# Substitutions at the interface of a minibinder and an ArsR-type protein

## The starting design and its pose

The starting design was a 92-residue minibinder modelled with three helices against an HTH arsR-type domain-containing protein from Pseudomonadota.

Starting design: SIEEAYRQFEREAYEVIEMLEEVNELINRLLRDNPERREEYLAMRRESNEALDRFEAIVWVGRMLLASGEDREVQEFFDEMDRRHREILENQ

Target, possibly a single domain of the protein: MNADEMDAVFAALASEPRRRILDVLKKEPGCNVNRVAEFFDEMGRVAVLKHIDVLEAANLVISEKSGRERLLWFNPVPVHMIYDRWTTEFSAVWAGKLARMKYRLESAPIPIATKKRGASRG

Computed backbone of the complex, before any changes:
Amino acid sequence: MNADEMDAVFAALASEPRRRILDVLKKEPGCNVNRVAEFFDEMGRVAVLKHIDVLEAANLVISEKSGRERLLWFNPVPVHMIYDRWTTEFSAVWAGKLARMKYRLESAPIPIATKKRGASRG
Amino acid sequence: SIEEAYRQFEREAYEVIEMLEEVNELINRLLRDNPERREEYLAMRRESNEALDRFEAIVWVGRMLLASGEDREVQEFFDEMDRRHREILENQ
């Protein structure tokens, strides 16, 4: 799995609703989109579909048409493939970033504007 | 052992999560007390929340791997796909 594919898996998993969808599919393999949506009070079928599309693009969900239904399975293979890479890369990169963030917030009596970063929480 | 490596990884990730939660509490106070710097603190909060999402994903991965063993979930996935394939052939 190349770096772009790993980034896609990470981005897909960096979302609490998407992790909940995967947990549902682990417990109920082969259920349809409507069944998955029943586990969520805060979002409707359209929002669930958008999350499933992201998960499918990351190869974390396999779907299959059965008549008019879209049946869904959790694919655990990408999870098993990324563990060693992520645990190694994670410690080195994020330790430095967190130290700088904490330093800025604790030591600054209102620093001059910092650079904008990253995407919002999904 | 592999299990010890998972537990160490998970401990490190939870320490980072706790630090980020403290950062978010500080940012929320700064937002309240410094409306003239709202955009600066919102940008910091977005970065902090992105980091939280990533660490929560890593914790979820570690828990998934610890709970199922190395090959069990992969084998269960292939068994389910094989069962589904046989059902499709029977309906042809």

Helix 1 of the binder lay along target Leu98, Met101, Lys102 and Leu105. Helix 2 ran past target Trp86 and Trp94 to a largely hydrophobic surface around target Phe10, Leu13 and Val79. Helix 3 reached target Glu64, Trp73 and Phe74.

All structures and effects on binding were computed, not measured. Each trial was built on and compared with the incumbent, the best design up to that point. Residues belong to the binder unless marked as the target's.

## Helices 2 and 3

In trial 1, p.Glu47Met and p.Arg84Ala together were predicted to weaken binding. Glu47 in helix 2 had rested against target Met101. Arg84 in helix 3 had formed a salt bridge with target Glu64, hydrogen-bonded to target Ser66 and lain against target Trp73. The variant could not be placed reliably, and the effects of the two substitutions could not be separated.

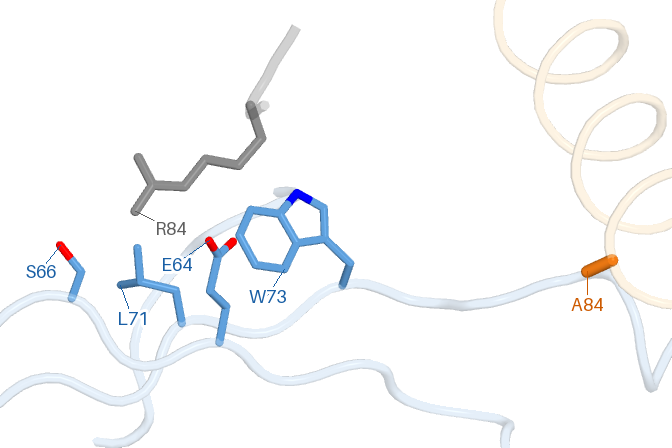
The p.Arg84Ala variant laid onto the earlier pose near target Glu64, Ser66 and Trp73, with the old side chain gray, the new one orange and target residues blue. These views use one predicted model apiece and draw its polar contacts as dashes; the text counts only contacts that most of the models share.

Trial 2 combined p.Asn34Ser with p.Ala57Val, and predicted affinity rose. Loop position 34 had no persistent target contact in either form. In helix 2, Ala57 had touched target Leu13, whereas valine also reached target Phe10. Fuller coverage of this hydrophobic patch was a plausible cause, although neither substitution was tested alone. Both were carried forward.

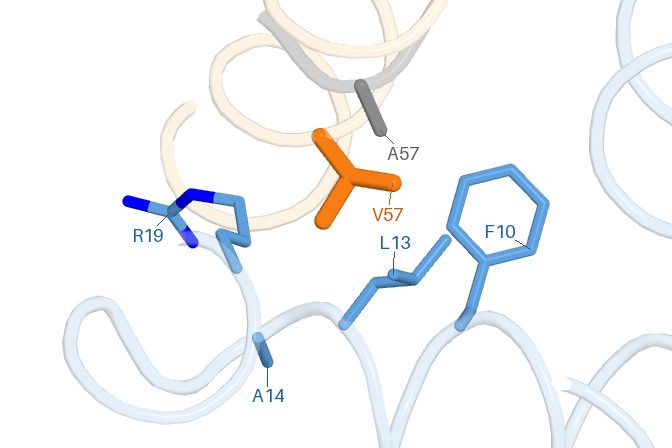
The p.Ala57Val substitution beside target Phe10, Leu13, Ala14 and Arg19.

In trial 3, p.Val57Asp was expected to reduce affinity sharply. Valine had sat against target Phe10 and Leu13, but with aspartate no dependable pose emerged. The two side chains are similar in size, so the likely cost was burying a charge against nonpolar groups that cannot replace its hydrogen bonds to water.

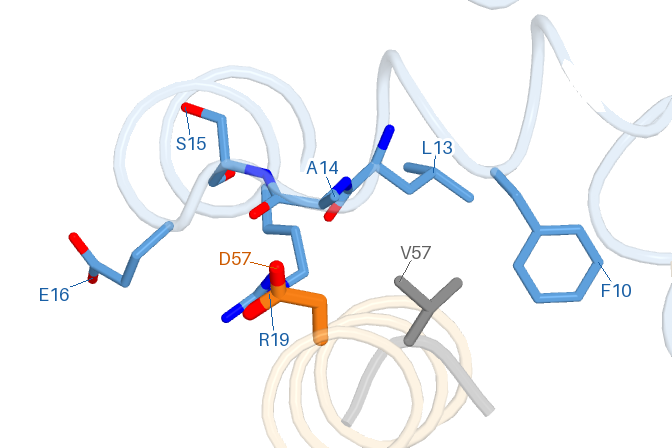
The p.Val57Asp variant laid onto the earlier pose, with target Phe10, Leu13, Glu16 and Arg19.

The p.Trp60Thr variant of trial 4 was expected to be a much weaker binder. From helix 2, tryptophan had spanned target Leu13, Arg19, Leu22, Phe74 and Val79 and hydrogen-bonded to target Asp23. Threonine retained only target Arg19, and nearby Met64 exchanged target Lys26 and Phe74 for target Val79. The small side chain apparently could not cover the broad site occupied by the indole ring.

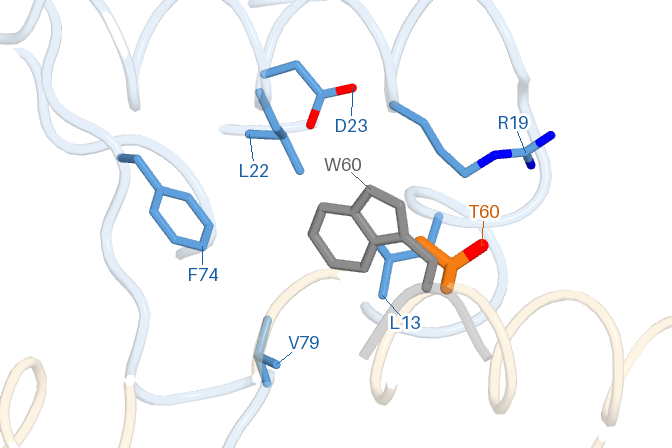
The p.Trp60Thr substitution among target Leu13, Arg19, Leu22, Asp23, Phe74 and Val79.

With p.Arg54Gly in trial 5, predicted affinity fell. Arginine had paired with target Asp7 and lain against target Phe10 and Trp94, while glycine made no lasting contact. Tyr6 and Phe9 also lost target Tyr83. The missing side chain probably contributed, and glycine's flexibility may have destabilized helix 2.

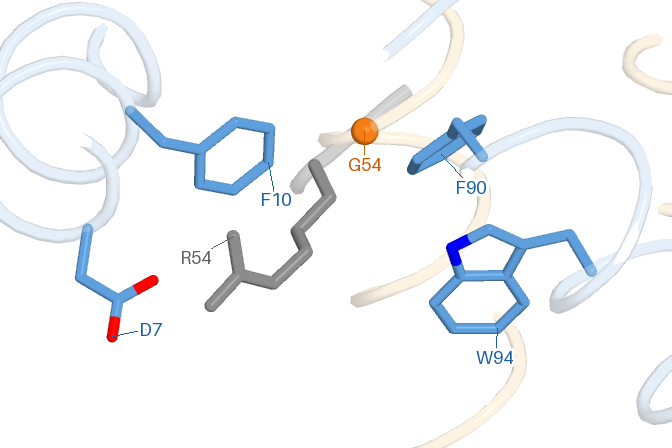
The p.Arg54Gly substitution with target Asp7, Phe10, Phe90 and Trp94.

Trial 6, p.Glu73Gln, left predicted affinity essentially unchanged, and the incumbent was kept. A salt bridge from helix 3 to target Lys26 gave way to glancing contacts with target Lys26, Phe74, Pro76 and His80. The charge pair seemed to add little, as is common when water competes for both partners.

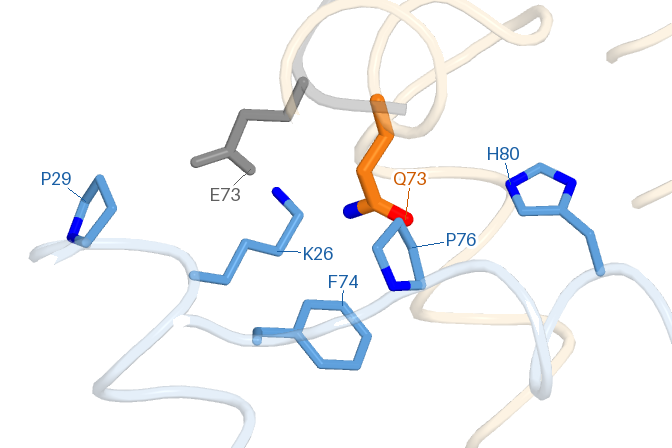
The p.Glu73Gln substitution near target Lys26, Phe74, Pro76 and His80.

## The middle of helix 1 and the C-terminal part of helix 2

In trial 7, p.Val16Glu was predicted to weaken binding greatly. Val16 in helix 1 had contacted target Leu98, and the variant had no reliable placement. A carboxylate was probably a poor match for this nonpolar face.

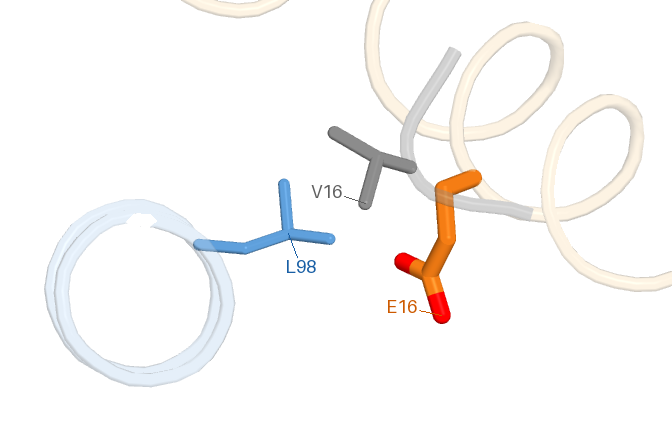
The p.Val16Glu substitution and target Leu98.

Trial 8 paired p.Trp60Glu with p.Met81Phe, and predicted affinity fell steeply. The resulting pose was too uncertain to interpret. In the incumbent, Trp60 had covered the site around target Leu13, Leu22 and Val79, while Met81 in helix 3 had no stable target contact. Trial 4 made the loss of tryptophan a reasonable suspect, but an effect of Phe81 could not be excluded.

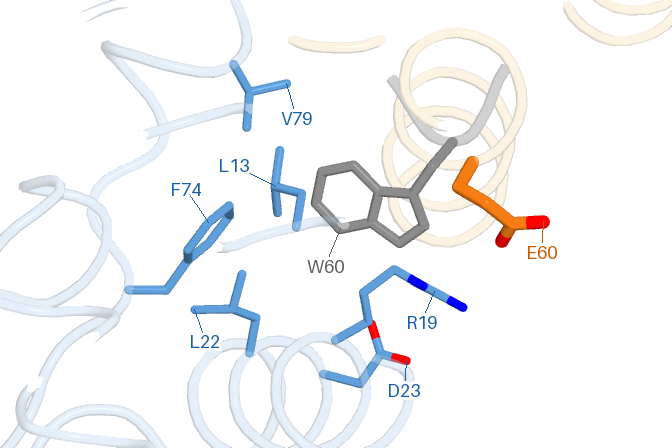
The p.Trp60Glu substitution with target Leu13, Arg19, Leu22, Asp23, Phe74 and Val79.

In trial 9, p.Met19Leu was predicted to strengthen binding substantially, and the variant became the incumbent. Met19 had touched target Leu98, and leucine kept that contact while adding target Ala95. The pose shifted: Glu12 reached target Ser91, Glu15 reached target Ala95, and Val16 moved from target Leu98 to target Trp86. Tyr6 lost target Tyr83, and Phe55 lost target Trp94. Shorter and less flexible than methionine, leucine may have let helix 1 settle more snugly against the target helix.

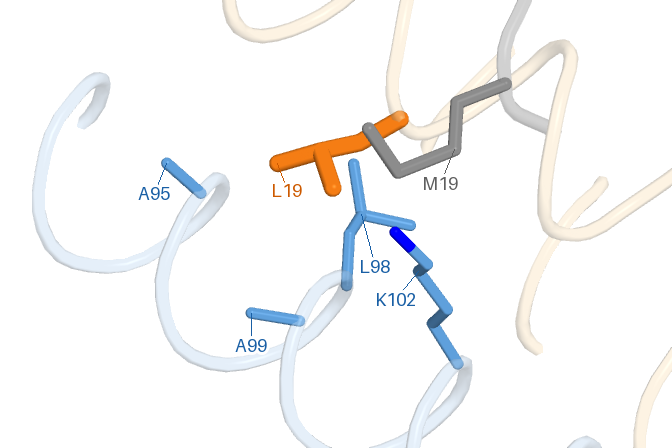
The p.Met19Leu substitution facing target Ala95, Leu98, Ala99 and Lys102.

Trial 10 introduced p.Leu20Phe and p.Leu65Phe, which were expected to leave affinity about the same and were not retained. Like the leucines they replaced, Phe20 contacted target Leu98, and Phe65 contacted target Val79, His80 and Tyr83. Elsewhere, Glu12 lost its hydrogen bond to target Trp86, and Glu15 and Val16 lost their target contacts. The larger rings seemed to be accommodated without net benefit, though opposing effects could have cancelled.

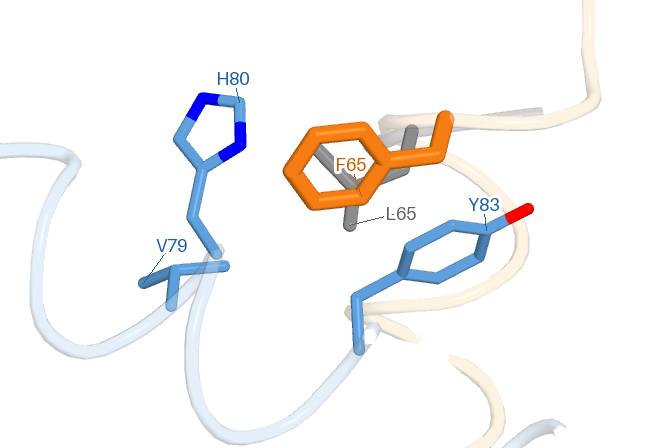
The p.Leu65Phe substitution beside target Val79, His80 and Tyr83.

The p.Leu65Arg variant of trial 11 was expected to be a far weaker binder. Arginine stayed against target His80 and Tyr83, adding a hydrogen bond to that histidine and a salt bridge to target Asp84. However, it lost target Val79, and the pose shifted, parting Glu12 from target Ser91 and Glu15 from target Ala95. The new polar bonds apparently did not repay the loss of a hydrophobic fit that both leucine and phenylalanine had provided.

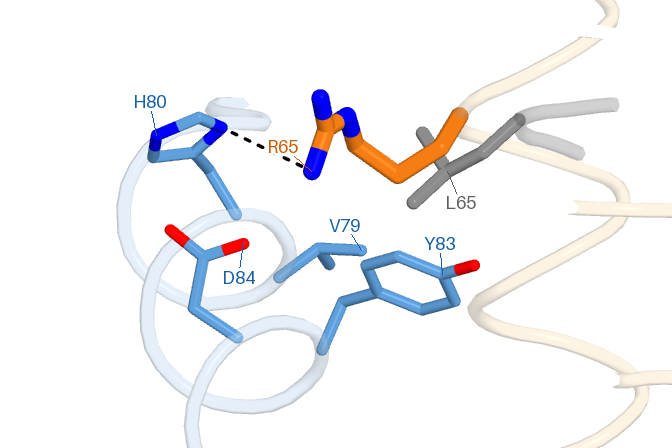
The p.Leu65Arg substitution with target Val79, His80, Tyr83 and Asp84.

## Along the target-facing sides of helices 1 and 2

In trial 12, p.Leu30Ile made no appreciable difference to predicted affinity, so leucine stayed. It had contacted target Leu105 and Ala108, whereas isoleucine only grazed the former. Val23 also lost target Leu105, and Arg37 lost target Pro109. Precise packing at this end of helix 1 appeared to matter little.

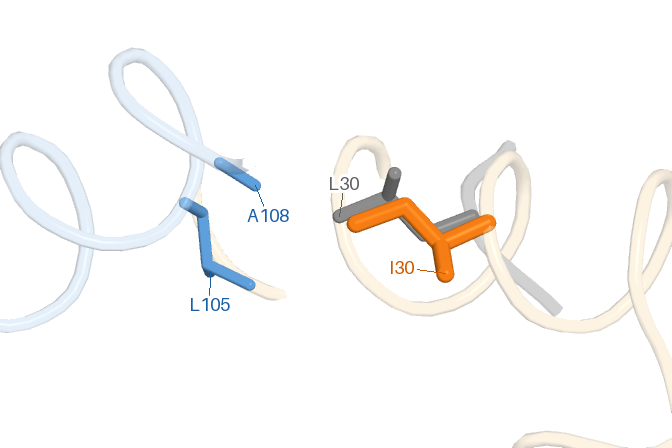
The p.Leu30Ile substitution near target Leu105 and Ala108.

Trial 13, p.Val16Ser, was expected to reduce affinity markedly. Valine had rested on target Trp86, while serine merely brushed target Leu98 in a shifted pose. Glu12 and Glu15 lost interactions with target Trp86, Ser91 and Ala95. Together with trial 7, this suggested that position 16 needed nonpolar bulk, since even an uncharged polar residue was disfavored.

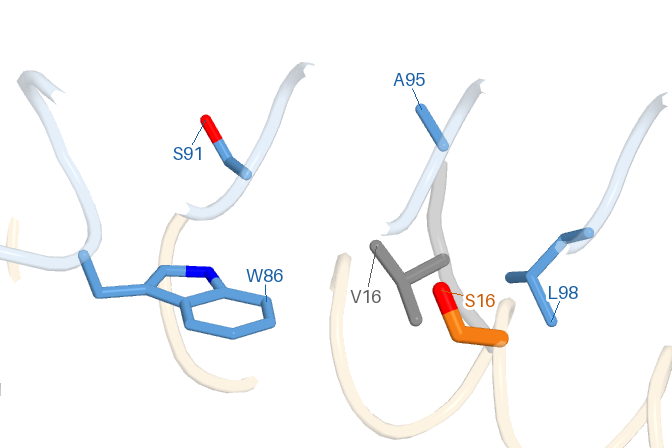
The p.Val16Ser substitution among target Trp86, Ser91, Ala95 and Leu98.

With p.Leu19Phe in trial 14, predicted affinity fell sharply. Phenylalanine kept target Leu98 but exchanged target Ala95 for target Lys102. The pose shifted, Val16 returned to target Leu98, and the contacts that Glu12 and Glu15 had gained in trial 9 disappeared. Methionine, leucine and phenylalanine are all hydrophobic, so shape probably distinguished them, with the ring too bulky to sit by target Ala95.

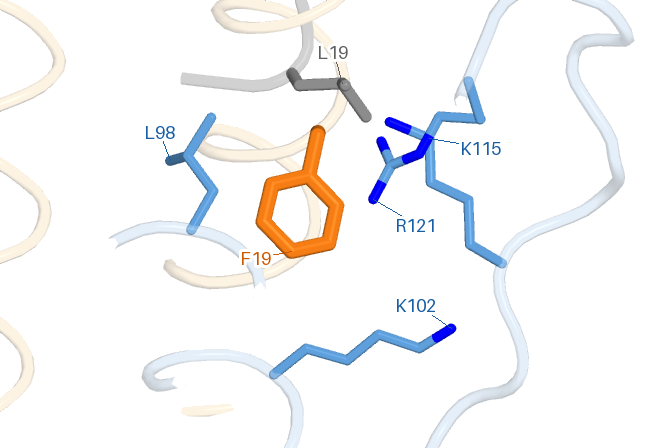
The p.Leu19Phe substitution, with the old binder laid onto the new pose, near target Leu98, Lys102, Lys115 and Arg121.

In trial 15, p.Glu56Ala was predicted to leave binding much as it was, and the incumbent stood. Glu56 in helix 2 had formed a salt bridge with target Arg19, which alanine scarcely reached. The bridge between Arg54 and target Asp7 also disappeared. Neither pair seemed essential, hinting that the effect of glycine in trial 5 owed more to packing or helix stability than to charge.

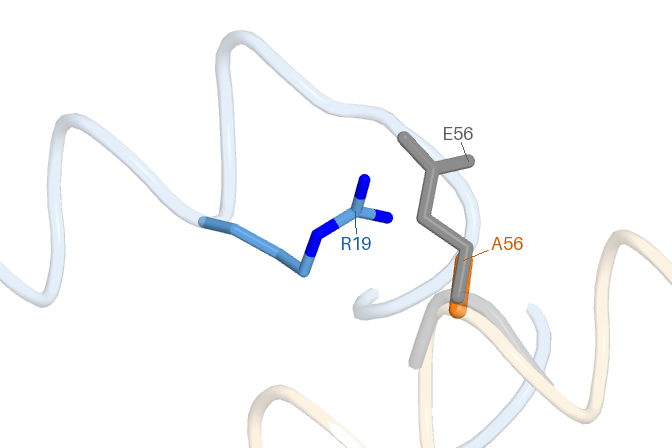
The p.Glu56Ala substitution and target Arg19.

Trial 16, p.Glu12Asn, was predicted to weaken binding severely. Glutamate had lain against target Trp86 and Ser91 and hydrogen-bonded to the tryptophan. Asparagine instead met target Phe90 in a shifted pose, where Val16 lost target Trp86 and both Glu15 and Leu19 lost target Ala95. Because the hydrogen bond had vanished without net cost in trial 10, the broader displacement of helix 1 was the likelier explanation.

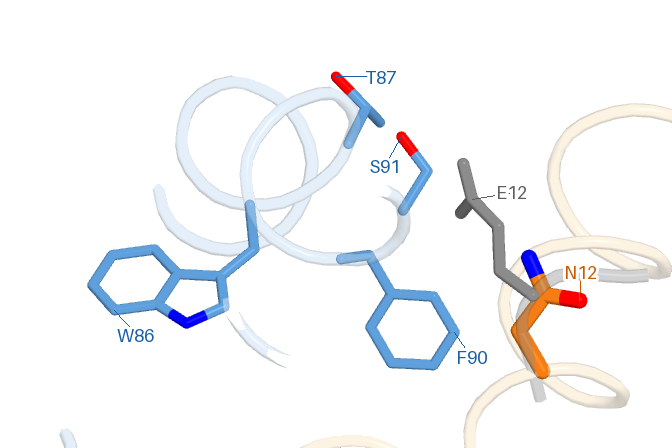
The p.Glu12Asn substitution with target Trp86, Thr87, Phe90 and Ser91.

In trial 17, p.Ala51Ile was expected to enhance affinity greatly and was carried forward. Ala51 in helix 2 had only skimmed target Trp94 and Leu98, whereas isoleucine packed against both and against target Lys97. Val23 gained target Leu98, Leu26 gained target Lys102 and Ser48 gained target Met101, although Val57 lost target Ala14. The larger hydrophobic side chain probably filled space that alanine had left empty.

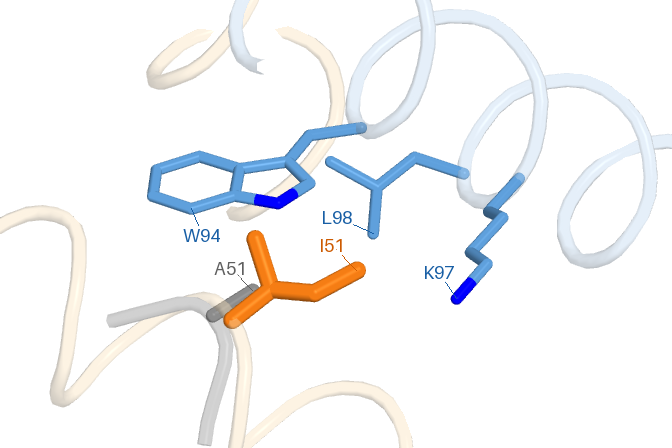
The p.Ala51Ile substitution facing target Trp94, Lys97 and Leu98.

Trial 18 combined p.Leu19Val with p.Glu47Val, and the variant was expected to be a much weaker binder. Leu19 had contacted target Ala95 and Leu98, and Glu47 had contacted target Met101. No trustworthy pose showed what replaced these contacts. Valine may have been too short at position 19, but Glu47 had also been replaced in trial 1, where the pose was likewise uncertain. Either substitution, or both, could have been responsible.

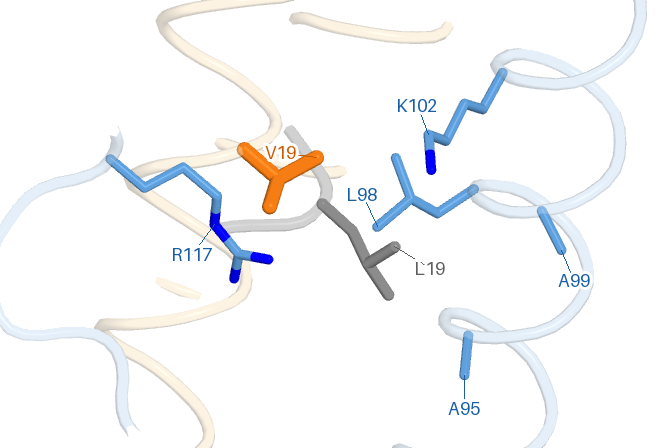
The p.Leu19Val substitution near target Ala95, Leu98, Ala99 and Lys102.

## The interface as a whole

The best design was that of trial 17, which carried p.Met19Leu, p.Asn34Ser, p.Ala51Ile and p.Ala57Val. It was expected to be a far stronger binder than the starting design. Its confidently modelled interface was formed by helices 1 and 2 and the loop between them.

Final design: SIEEAYRQFEREAYEVIELLEEVNELINRLLRDSPERREEYLAMRRESNEILDRFEVIVWVGRMLLASGEDREVQEFFDEMDRRHREILENQ

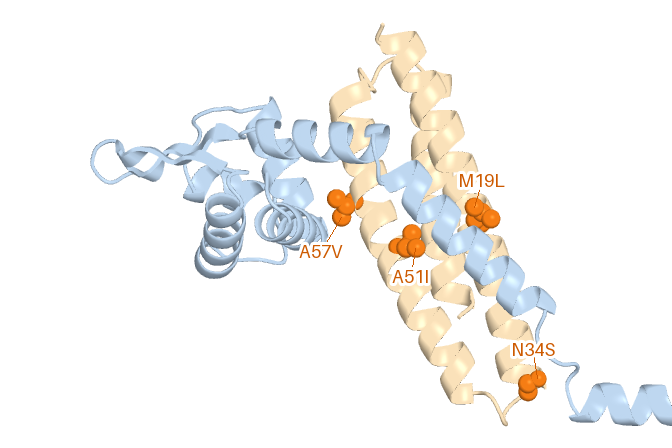
The final complex, with the target pale blue, the binder pale orange and the side chains that differ from the starting design as orange spheres.

The predictions favored closely fitted hydrophobic side chains on both helices. On helix 1, these were valine at position 16 against target Trp86 and leucine at 19 against target Ala95 and Leu98, accompanied by glutamate at 12. On helix 2, they were isoleucine at 51 against target Trp94 and Leu98, tryptophan at 60 across target Leu13, Leu22 and Val79, and a nonpolar residue such as leucine at 65. Valine at 57 appeared to suit target Phe10 and Leu13, though it arrived with a second substitution. Arginine was preferred to glycine at 54.

The predictions disfavored charge at positions 16, 57 and 65, as well as shorter polar replacements at 12, 16 and 60 and an aromatic ring at 19. Replacing Glu47 remained a possible risk, never tested in isolation. Positions 30, 56 and 73 tolerated the substitutions tried. Overall, predicted affinity appeared to depend more on the fit of nonpolar side chains than on keeping or adding salt bridges.